# Reshaping a minibinder against a Tat pathway signal protein

The surface covered by this binder is mostly helical, a stretch of methionine, isoleucine, tyrosine and proline side chains bordered by arginine and lysine. It belongs to a Tat pathway signal protein from Gammaproteobacteria. All structures and outcomes here are computed, and none is measured.

Target sequence: MIKRRTFVQGAMVSAGMSLLPASHAADMRTSLQKSDLVYITALKSDGKESSCQSEIWYVWDGADIYVCTATTAWRTRAAKKGLDRSRIWVGDVGNWQSSGGKYKDLPALEAATSVISDTNTHQMALERFGSKYTMAWITYGPIFRKGLADGSRSLIRYRPLTI

Starting design, 92 residues: MKLDLSPEFIEKYQKLTGFSLEEAKEVLKELGQKLQDPKIRNAFINAKKIVLKHGPDSEETKKYLKKTFGVDDEAEARDKLIFLIRNIPLNQ

Modelled complex:
């Protein structure tokens, strides 16, 4: 199927994914390096989006996305219960609910999701958060450090599958 | 800049945050180092003026803290920041 007026989802997806892989990857990495936020949803076992979606701070280390959030938060609980895939949109269009779904027009990726207990990785992530969110880190730095140390916060790693 | 903080200040900060004495001292030492940056120091000075004029719970204060310090209406982070703003001895 080629060049029909009627949109065919499969052909459009194939063309988009195969046209310029290096250019697409560079655009996504640029977005990850520059964005203040990401929007994340957990994927259900059938690959469909869950109802849990929100914007959140993140750090990017060139390979993985890290988020530090409450251990009781939906993202942490989903990962601990075995929902190991997430969809991530990279950008900042404000609060996810009030955006009217505009964040879904942002560059998107899917990622393997895991909760990270390694203290060296915690320290690396804390350093990157402090470098990225310098003003906010005055308040949130101690909160994140103590939360990771006492288990009230969890570090979640999102490893891109489709970058 | 090293902050010259009383034992009473440190005790109040511990009770507010739940930090151990060592955690509280380290956090406040780091804050003192950050306050050497004029951008950060001026942000605290301006925040103090806004809190004094409008009160800690006013919409004006909430807007400034969100814009300048990235702190939403989350009470835990906001209360800790307001404590620091009100009690850190800075020149006006």
């Amino acid at each position: 199927m080629i060049k029909r007026r009627t949109f065919v989802q499969g052909a459009m997806v194939s063309a988009g994914m195969s046209l310029l892989p290096a250019s697409h990857a560079a655009d996504m990495r640029t977005s990850l390096q520059k964005s203040d936020l990401v929007y994340i949803t957990a994927l259900k076992s059938d690959g469909k989006e869950s109802s849990c979606q929100s914007e959140i701070w993140y750090v990017w280390d060139g390979a993985d996305i890290y988020v530090c959030t409450a251990t009781t938060a939906w993202r942490t609980r989903a990962a601990k219960k075995g929902l190991d895939r997430s969809r991530i949109w990279v950008g900042d269009v404000g609060n996810w609910q009030s955006s009217g779904g505009k964040y879904k027009d942002l560059p998107a990726l899917e990622a393997a999701t895991s909760v990270i207990s390694d203290t060296n990785t915690h320290q690396m992530a804390l350093e990157r958060f402090g470098s990225k969110y310098t003003m906010a880190w005055i308040t949130y730095g101690p909160i994140f450090r103590k939360g990771l140390a006492d288990g009230s916060r969890s570090l979640i790693r999102y490893r891109p599958l489709t970058i | 800049m090293k902050l010259d903080l009383s034992p009473e200040f440190i005790e109040k900060y511990q009770k507010l945050t739940g930090f151990s004495l060592e955690e509280a001292k380290e956090v406040l030492k780091e804050l003192g180092q950050k306050l050497q940056d004029p951008k950060i120091r001026n942000a605290f000075i301006n925040a103090k003026k806004i809190v004094l004029k409008h009160g800690p719970d006013s919409e004006e204060t909430k807007k400034y803290l969100k814009k300048t310090f990235g702190v939403d209406d989350e009470a835990e982070a906001r209360d800790k920041l307001i404590f620091l703003i009100r009690n850190i001895p800075l020149n006006q």

At the outset, the binder's Phe19 and Val27 cover target Pro142, while its Glu23 and Glu30 form salt bridges with target Lys146 and Arg145. Binder helices 3 and 4 meet target Met135 and Ile138, and helix 5 rests against target Tyr140 and Ile143. Each variant is made from, and compared with, the best design so far, the current lead.

## F19L+E30N+L81Y

The binder's Phe19 lies against target Pro142 and Lys146, its Glu30 pairs with target Arg145, and its Leu81 grazes target Thr139. F19L+E30N+L81Y is a large predicted loss for binding and is dropped. No reliable complex emerges. Removing the salt bridge may contribute, but the replacements cannot be judged separately.

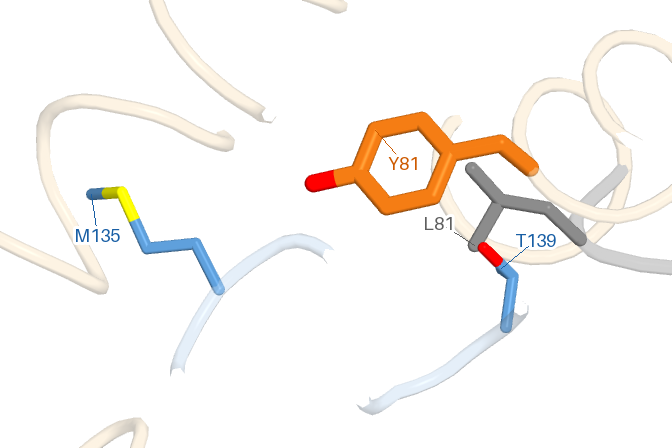
L81Y beside target Met135 and Thr139, with the old side chain gray, the new one orange and target residues blue. In every panel, a dashed line is a polar contact in that particular model; some don't hold up in repeat predictions, and the text doesn't count them.

## V27L+F44M

Binder Val27, in helix 2, contacts target Pro142, and binder Phe44, in helix 3, contacts target Ile138. Introduced together, V27L+F44M has essentially no effect on predicted binding and is not kept. Leu27 additionally reaches target Arg145, while Met44 loses steady contact, so the changes may offset each other.

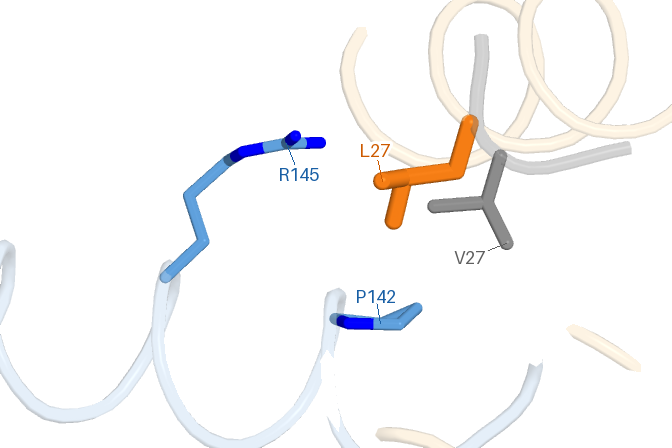
V27L with target Pro142 and Arg145.

## E26Q+K34Y

In binder helix 2, Glu26 makes no lasting target contact and Lys34 only brushes target Trp137 and Ile138. Bearing E26Q+K34Y, the binder is predicted to bind more strongly and becomes the current lead.

Tyr34 settles against target Ile138, while Gln26 stays out of contact. An aromatic ring plausibly suits this nonpolar spot better than a charged lysine, though neither replacement is tested alone. The gain comes despite binder Phe69 easing away from target Ile138, and binder Lys80 from target Ile143.

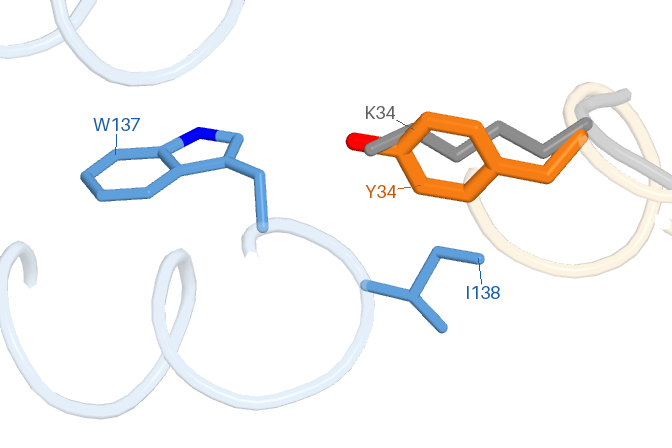
K34Y with target Trp137 and Ile138.

## A43V

Ala43, in binder helix 3, lies just within reach of target Met135. The variant carrying A43V falls far short of the current lead in modelled binding and is discarded. It cannot be placed confidently on the target. Branched valine may be too bulky here, and it also favors a helix less than alanine does.

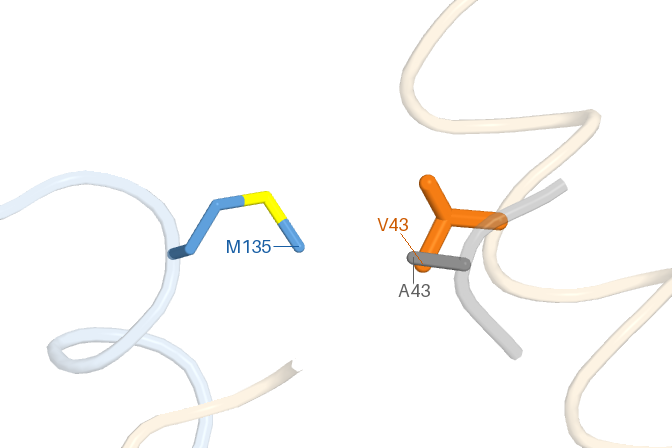
A43V with target Met135.

## G70A+E74K

In the binder loop before helix 5, Gly70 skims target Trp57, Ala136 and Tyr140, and Glu74 now only grazes that tyrosine. G70A+E74K is a predicted loss for binding and is not kept.

Ala70 retains the light contacts, but Lys74 has no steady partner. Binder Val71 leaves target Thr139, and binder Asp72 approaches the like-charged target Glu55. These changes may outweigh a new salt bridge from binder Glu76 to target Arg153 and the return of binder Lys80 to target Ile143.

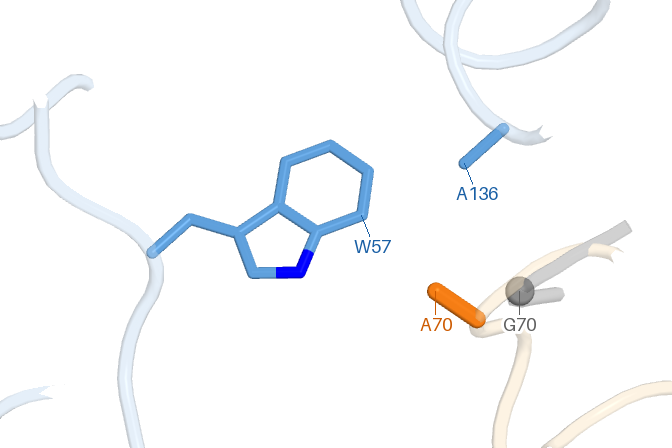
G70A with target Trp57 and Ala136.

## A43I

Isoleucine now replaces binder Ala43, at the fringe of target Met135. Introduced into the current lead, A43I severely impairs predicted binding and is dropped. As with valine, there is no trustworthy pose, suggesting that this helical position has little tolerance for larger, β-branched side chains.

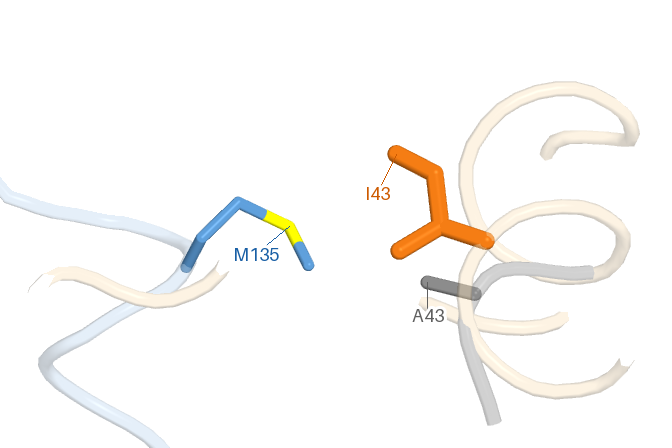
A43I with target Met135.

## E30Q+K80I

Binder Glu30 pairs with target Arg145, while Lys80, in binder helix 5, lightly touches target Ile143. With E30Q+K80I, the binder is expected to bind far less strongly, so the current lead stands.

Ile80 nestles against target Thr139 and Ile143, but neutral Gln30 loses the arginine. Elsewhere, binder Glu74 and Leu81 gain contacts as Ile40 and Val71 give some up. The broken salt bridge is a likely cost, although it is not isolated.

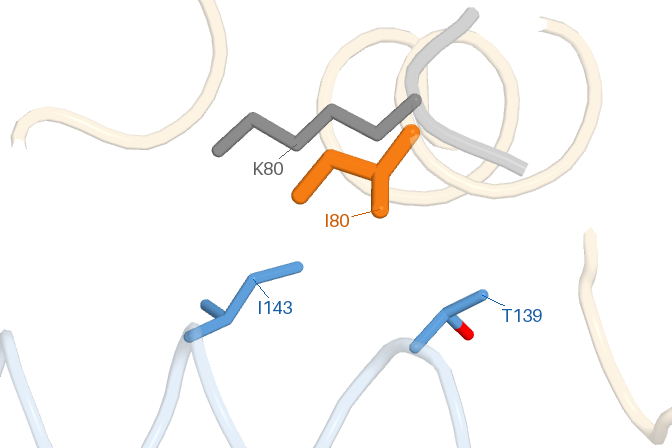
K80I with target Thr139 and Ile143.

## L3I+E74D+K80Q

The binder's Leu3 has no steady target contact, and its Glu74 and Lys80 merely brush target Tyr140 and Ile143, respectively. The variant carrying L3I+E74D+K80Q outperforms the current lead in predicted binding and takes its place.

Ile3 remains out of contact, Asp74 still grazes target Tyr140, and Gln80 lightly meets target Thr139 and Ile143. Binder Val71 actually loosens from target Thr139. The contacts do not explain this improvement.

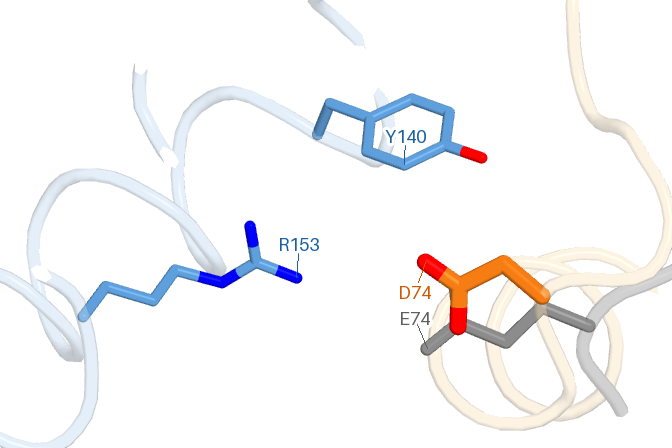
E74D with target Tyr140 and Arg153.

## F19W+Y34V+V71Y

The binder's Phe19 covers target Pro142 and Lys146, its Tyr34 rests on target Ile138, and its Val71 skims target Thr139 and Tyr140. F19W+Y34V+V71Y is a large computed loss for binding and is set aside.

Trp19 adds target Ile143, Val34 keeps target Ile138, and Tyr71 reaches target Leu37 and hydrogen bonds with target Glu55 and Trp57. However, the binder shifts, pulling its Phe44 off target Ile138 and its Glu76 off target Ile143. The larger rings may gain their contacts at the expense of the overall fit.

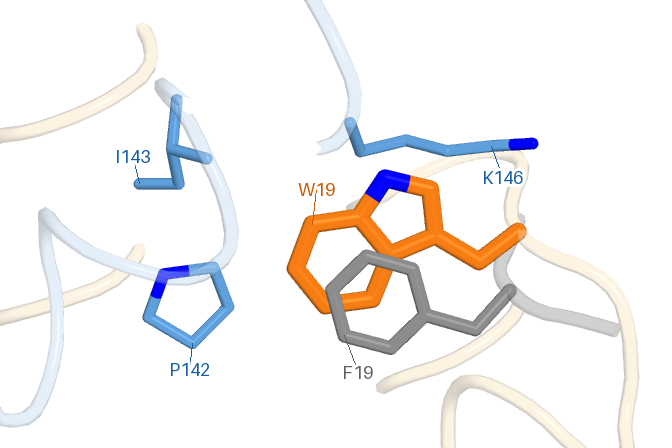
F19W with target Pro142, Ile143 and Lys146.

## I40V

Ile40, in binder helix 3, spans target Met135 and Ile138. Introducing I40V leaves predicted binding about the same, and isoleucine stays. The shorter valine holds only target Ile138, so this position's contact with the methionine appears dispensable.

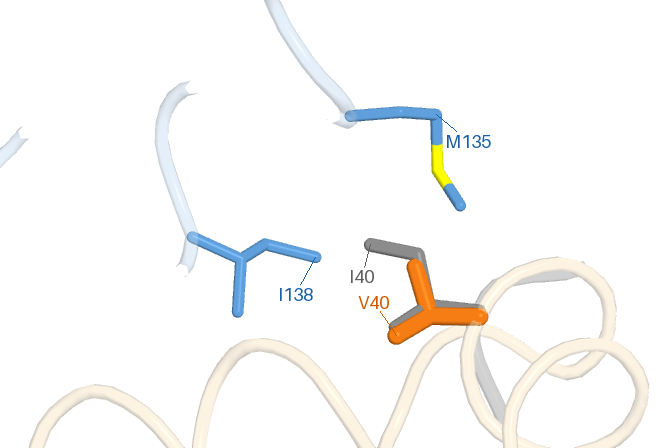
I40V with target Met135 and Ile138.

## F69W+L81Q

Phe69, in binder helix 4, leans on target Met135, and binder Leu81 now sits against target Thr139. Bearing F69W+L81Q, the binder is predicted to bind much less strongly, and the pair is dropped.

Trp69 extends to target Ala136, while Gln81 hydrogen bonds to target Thr139 and meets target Tyr140. The pose moves, though, separating binder Glu30 from target Arg145 and binder Glu76 from target Ile143. A new salt bridge between binder Lys66 and target Asp92 apparently cannot compensate.

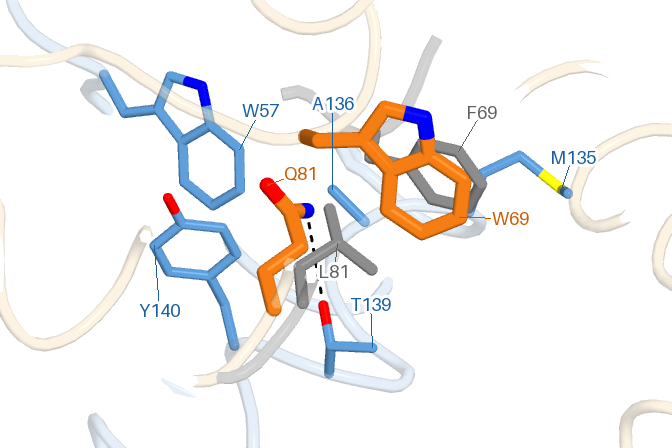
F69W+L81Q with target Trp57, Met135, Ala136, Thr139 and Tyr140, the old binder superposed on the new pose.

## F19Y

This replacement adds a hydroxyl to binder Phe19, the loop residue over target Pro142 and Lys146. The F19Y variant roughly matches the current lead in modelled binding and is not adopted. Tyrosine keeps the same partners, suggesting that the ring does the work and the hydroxyl adds little.

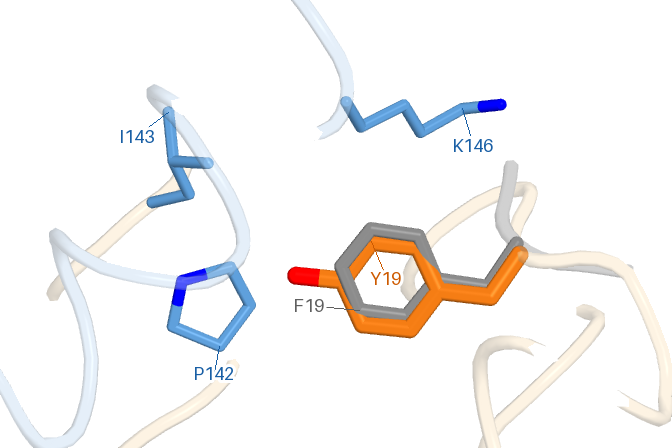
F19Y with target Pro142, Ile143 and Lys146.

## E30Y

Binder Glu30, the partner of target Arg145, is here replaced on its own. E30Y is a large predicted loss for binding and is discarded. No dependable pose is found. Tyrosine removes the negative charge and adds bulk; given the earlier asparagine and glutamine variants, charge seems the likelier common factor.

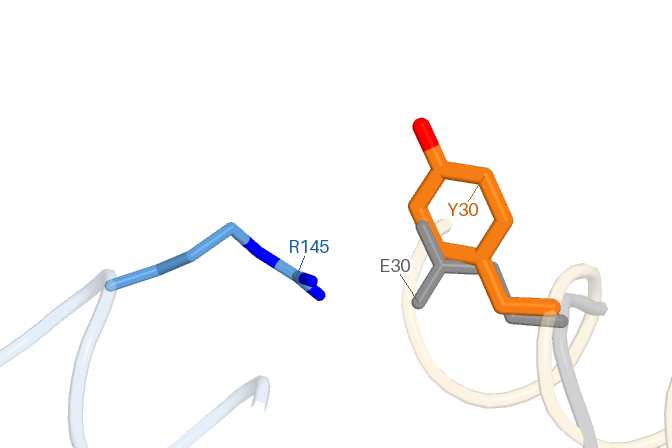
E30Y with target Arg145, the variant superposed on the earlier design's pose.

## E30K+V71D+E76F

The binder's Glu30 pairs with target Arg145, its Val71 brushes target Thr139 and Tyr140, and its Glu76 lies along target Ile143. Introduced together, E30K+V71D+E76F sharply impairs computed binding and is rejected. The model settles on no convincing complex. Lys30 would put a positive charge beside the arginine, although the other replacements may also hurt.

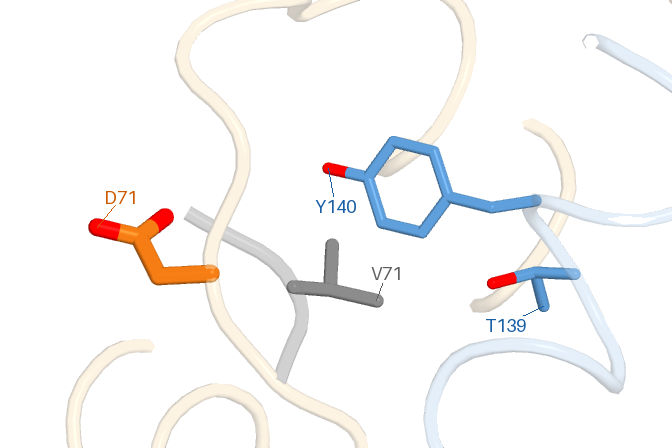
V71D with target Thr139 and Tyr140, the variant superposed on the earlier design's pose.

## L84Y

Leu84, in binder helix 5, makes no persistent contact with the target. With L84Y, the binder is predicted to bind more strongly, and this variant becomes the current lead.

Tyr84 just reaches target Ile138 and Thr139, and binder Val71 closes back onto that threonine. The gain belongs to this replacement alone. Since its direct contacts are light, the longer side chain may act partly by helping its neighbors seat.

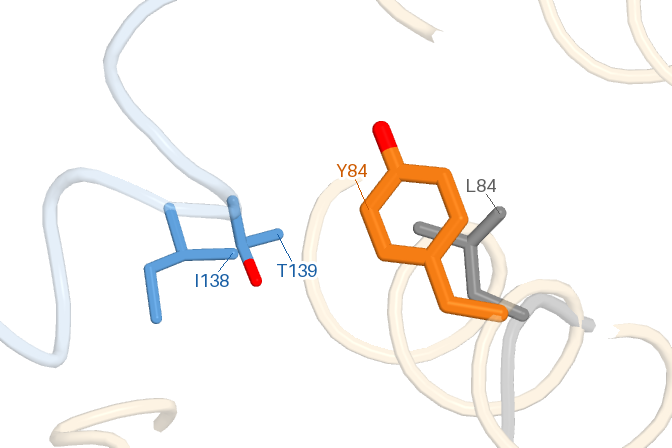
L84Y with target Ile138 and Thr139.

## V27Y+F69V+A77L

Binder Val27, Phe69 and Ala77 sit against target Pro142, Met135 and Tyr140, respectively. The variant carrying V27Y+F69V+A77L trails the current lead by a wide margin in predicted binding and is dropped. Its placement is too uncertain to read contacts from. Enlarging positions 27 and 77 may crowd the interface, while shrinking position 69 may leave a gap.

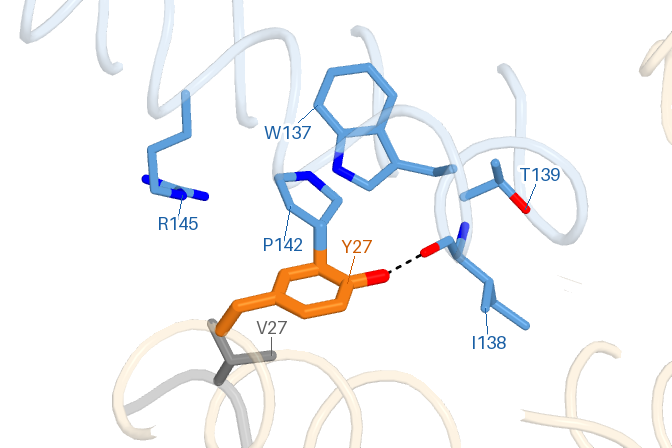
V27Y with target Trp137, Ile138, Thr139, Pro142 and Arg145.

## F19Y+G70L+I88V

These positions all lie in binder loops: Phe19 covers target Pro142 and Lys146, Gly70 skims target Trp57, Ala136 and Tyr140, and Ile88 has no steady partner. F19Y+G70L+I88V is a large predicted loss for binding and is not kept.

Tyr19 retains its contacts, Val88 makes none, and Leu70 presses on target Trp57 and Ala136. Binder Lys39, Phe69 and Leu81 gain contacts, but Val71 leaves target Thr139. Because F19Y alone is about neutral in an earlier lead, suspicion falls on G70L, which may restrict a loop that needs glycine's flexibility. I88V cannot be excluded.

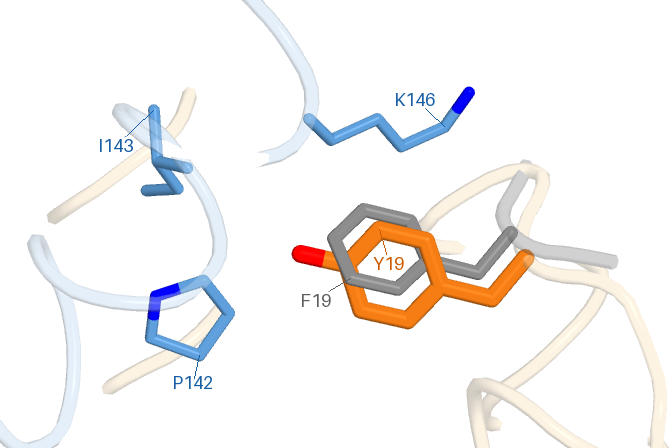
F19Y with target Pro142, Ile143 and Lys146.

## The resulting design: L3I+E26Q+K34Y+E74D+K80Q+L84Y

The best design overall is the lead established by L84Y. It is predicted to bind far better than the starting design, and its interface is modelled with confidence.

Final sequence: MKIDLSPEFIEKYQKLTGFSLEEAKQVLKELGQYLQDPKIRNAFINAKKIVLKHGPDSEETKKYLKKTFGVDDDAEARDQLIFYIRNIPLNQ

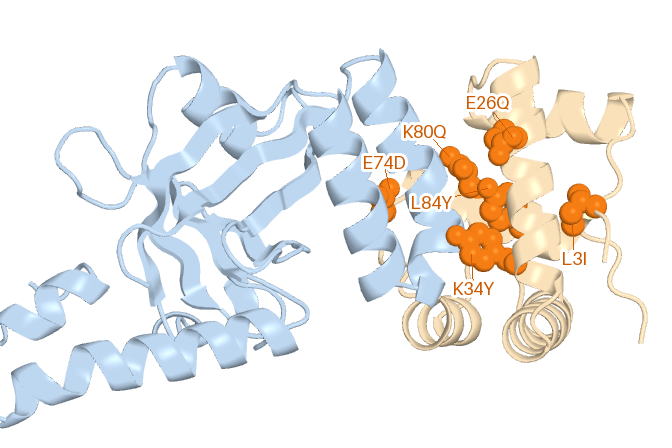
The final complex, with the target pale blue, the binder pale orange and side chains that differ from the start as orange spheres.

## What this target wants from a binder

The predictions favor nonpolar cover for the target's helical surface, with acidic partners along its basic edge. Binder Glu30 opposite target Arg145 is the best supported charge pair, since every variant replacing it fares far worse. Binder Glu23 pairs with target Lys146 but is never varied.

On the binder, phenylalanine or tyrosine at 19 and a compact Val27 suit target Pro142. Its Tyr34, Ile40 and Phe44 surround target Ile138, with valine tolerated at 40, and its Phe69 covers target Met135. Binder Val71, Asp74 and the small Ala77 meet target Tyr140, while the long polar side chains of binder Glu76 and Gln80 lie along target Ile143. Tyrosine is favored over leucine at binder position 84.

The predictions argue against removing the binder's charge at 30 or placing β-branched residues at 43. Less certainly, because those replacements come in combinations, they argue against enlarging its Gly70 or Ala77. Added contacts are a poor guide by themselves: the variants that gain them while shifting the binder are predicted to bind much more weakly.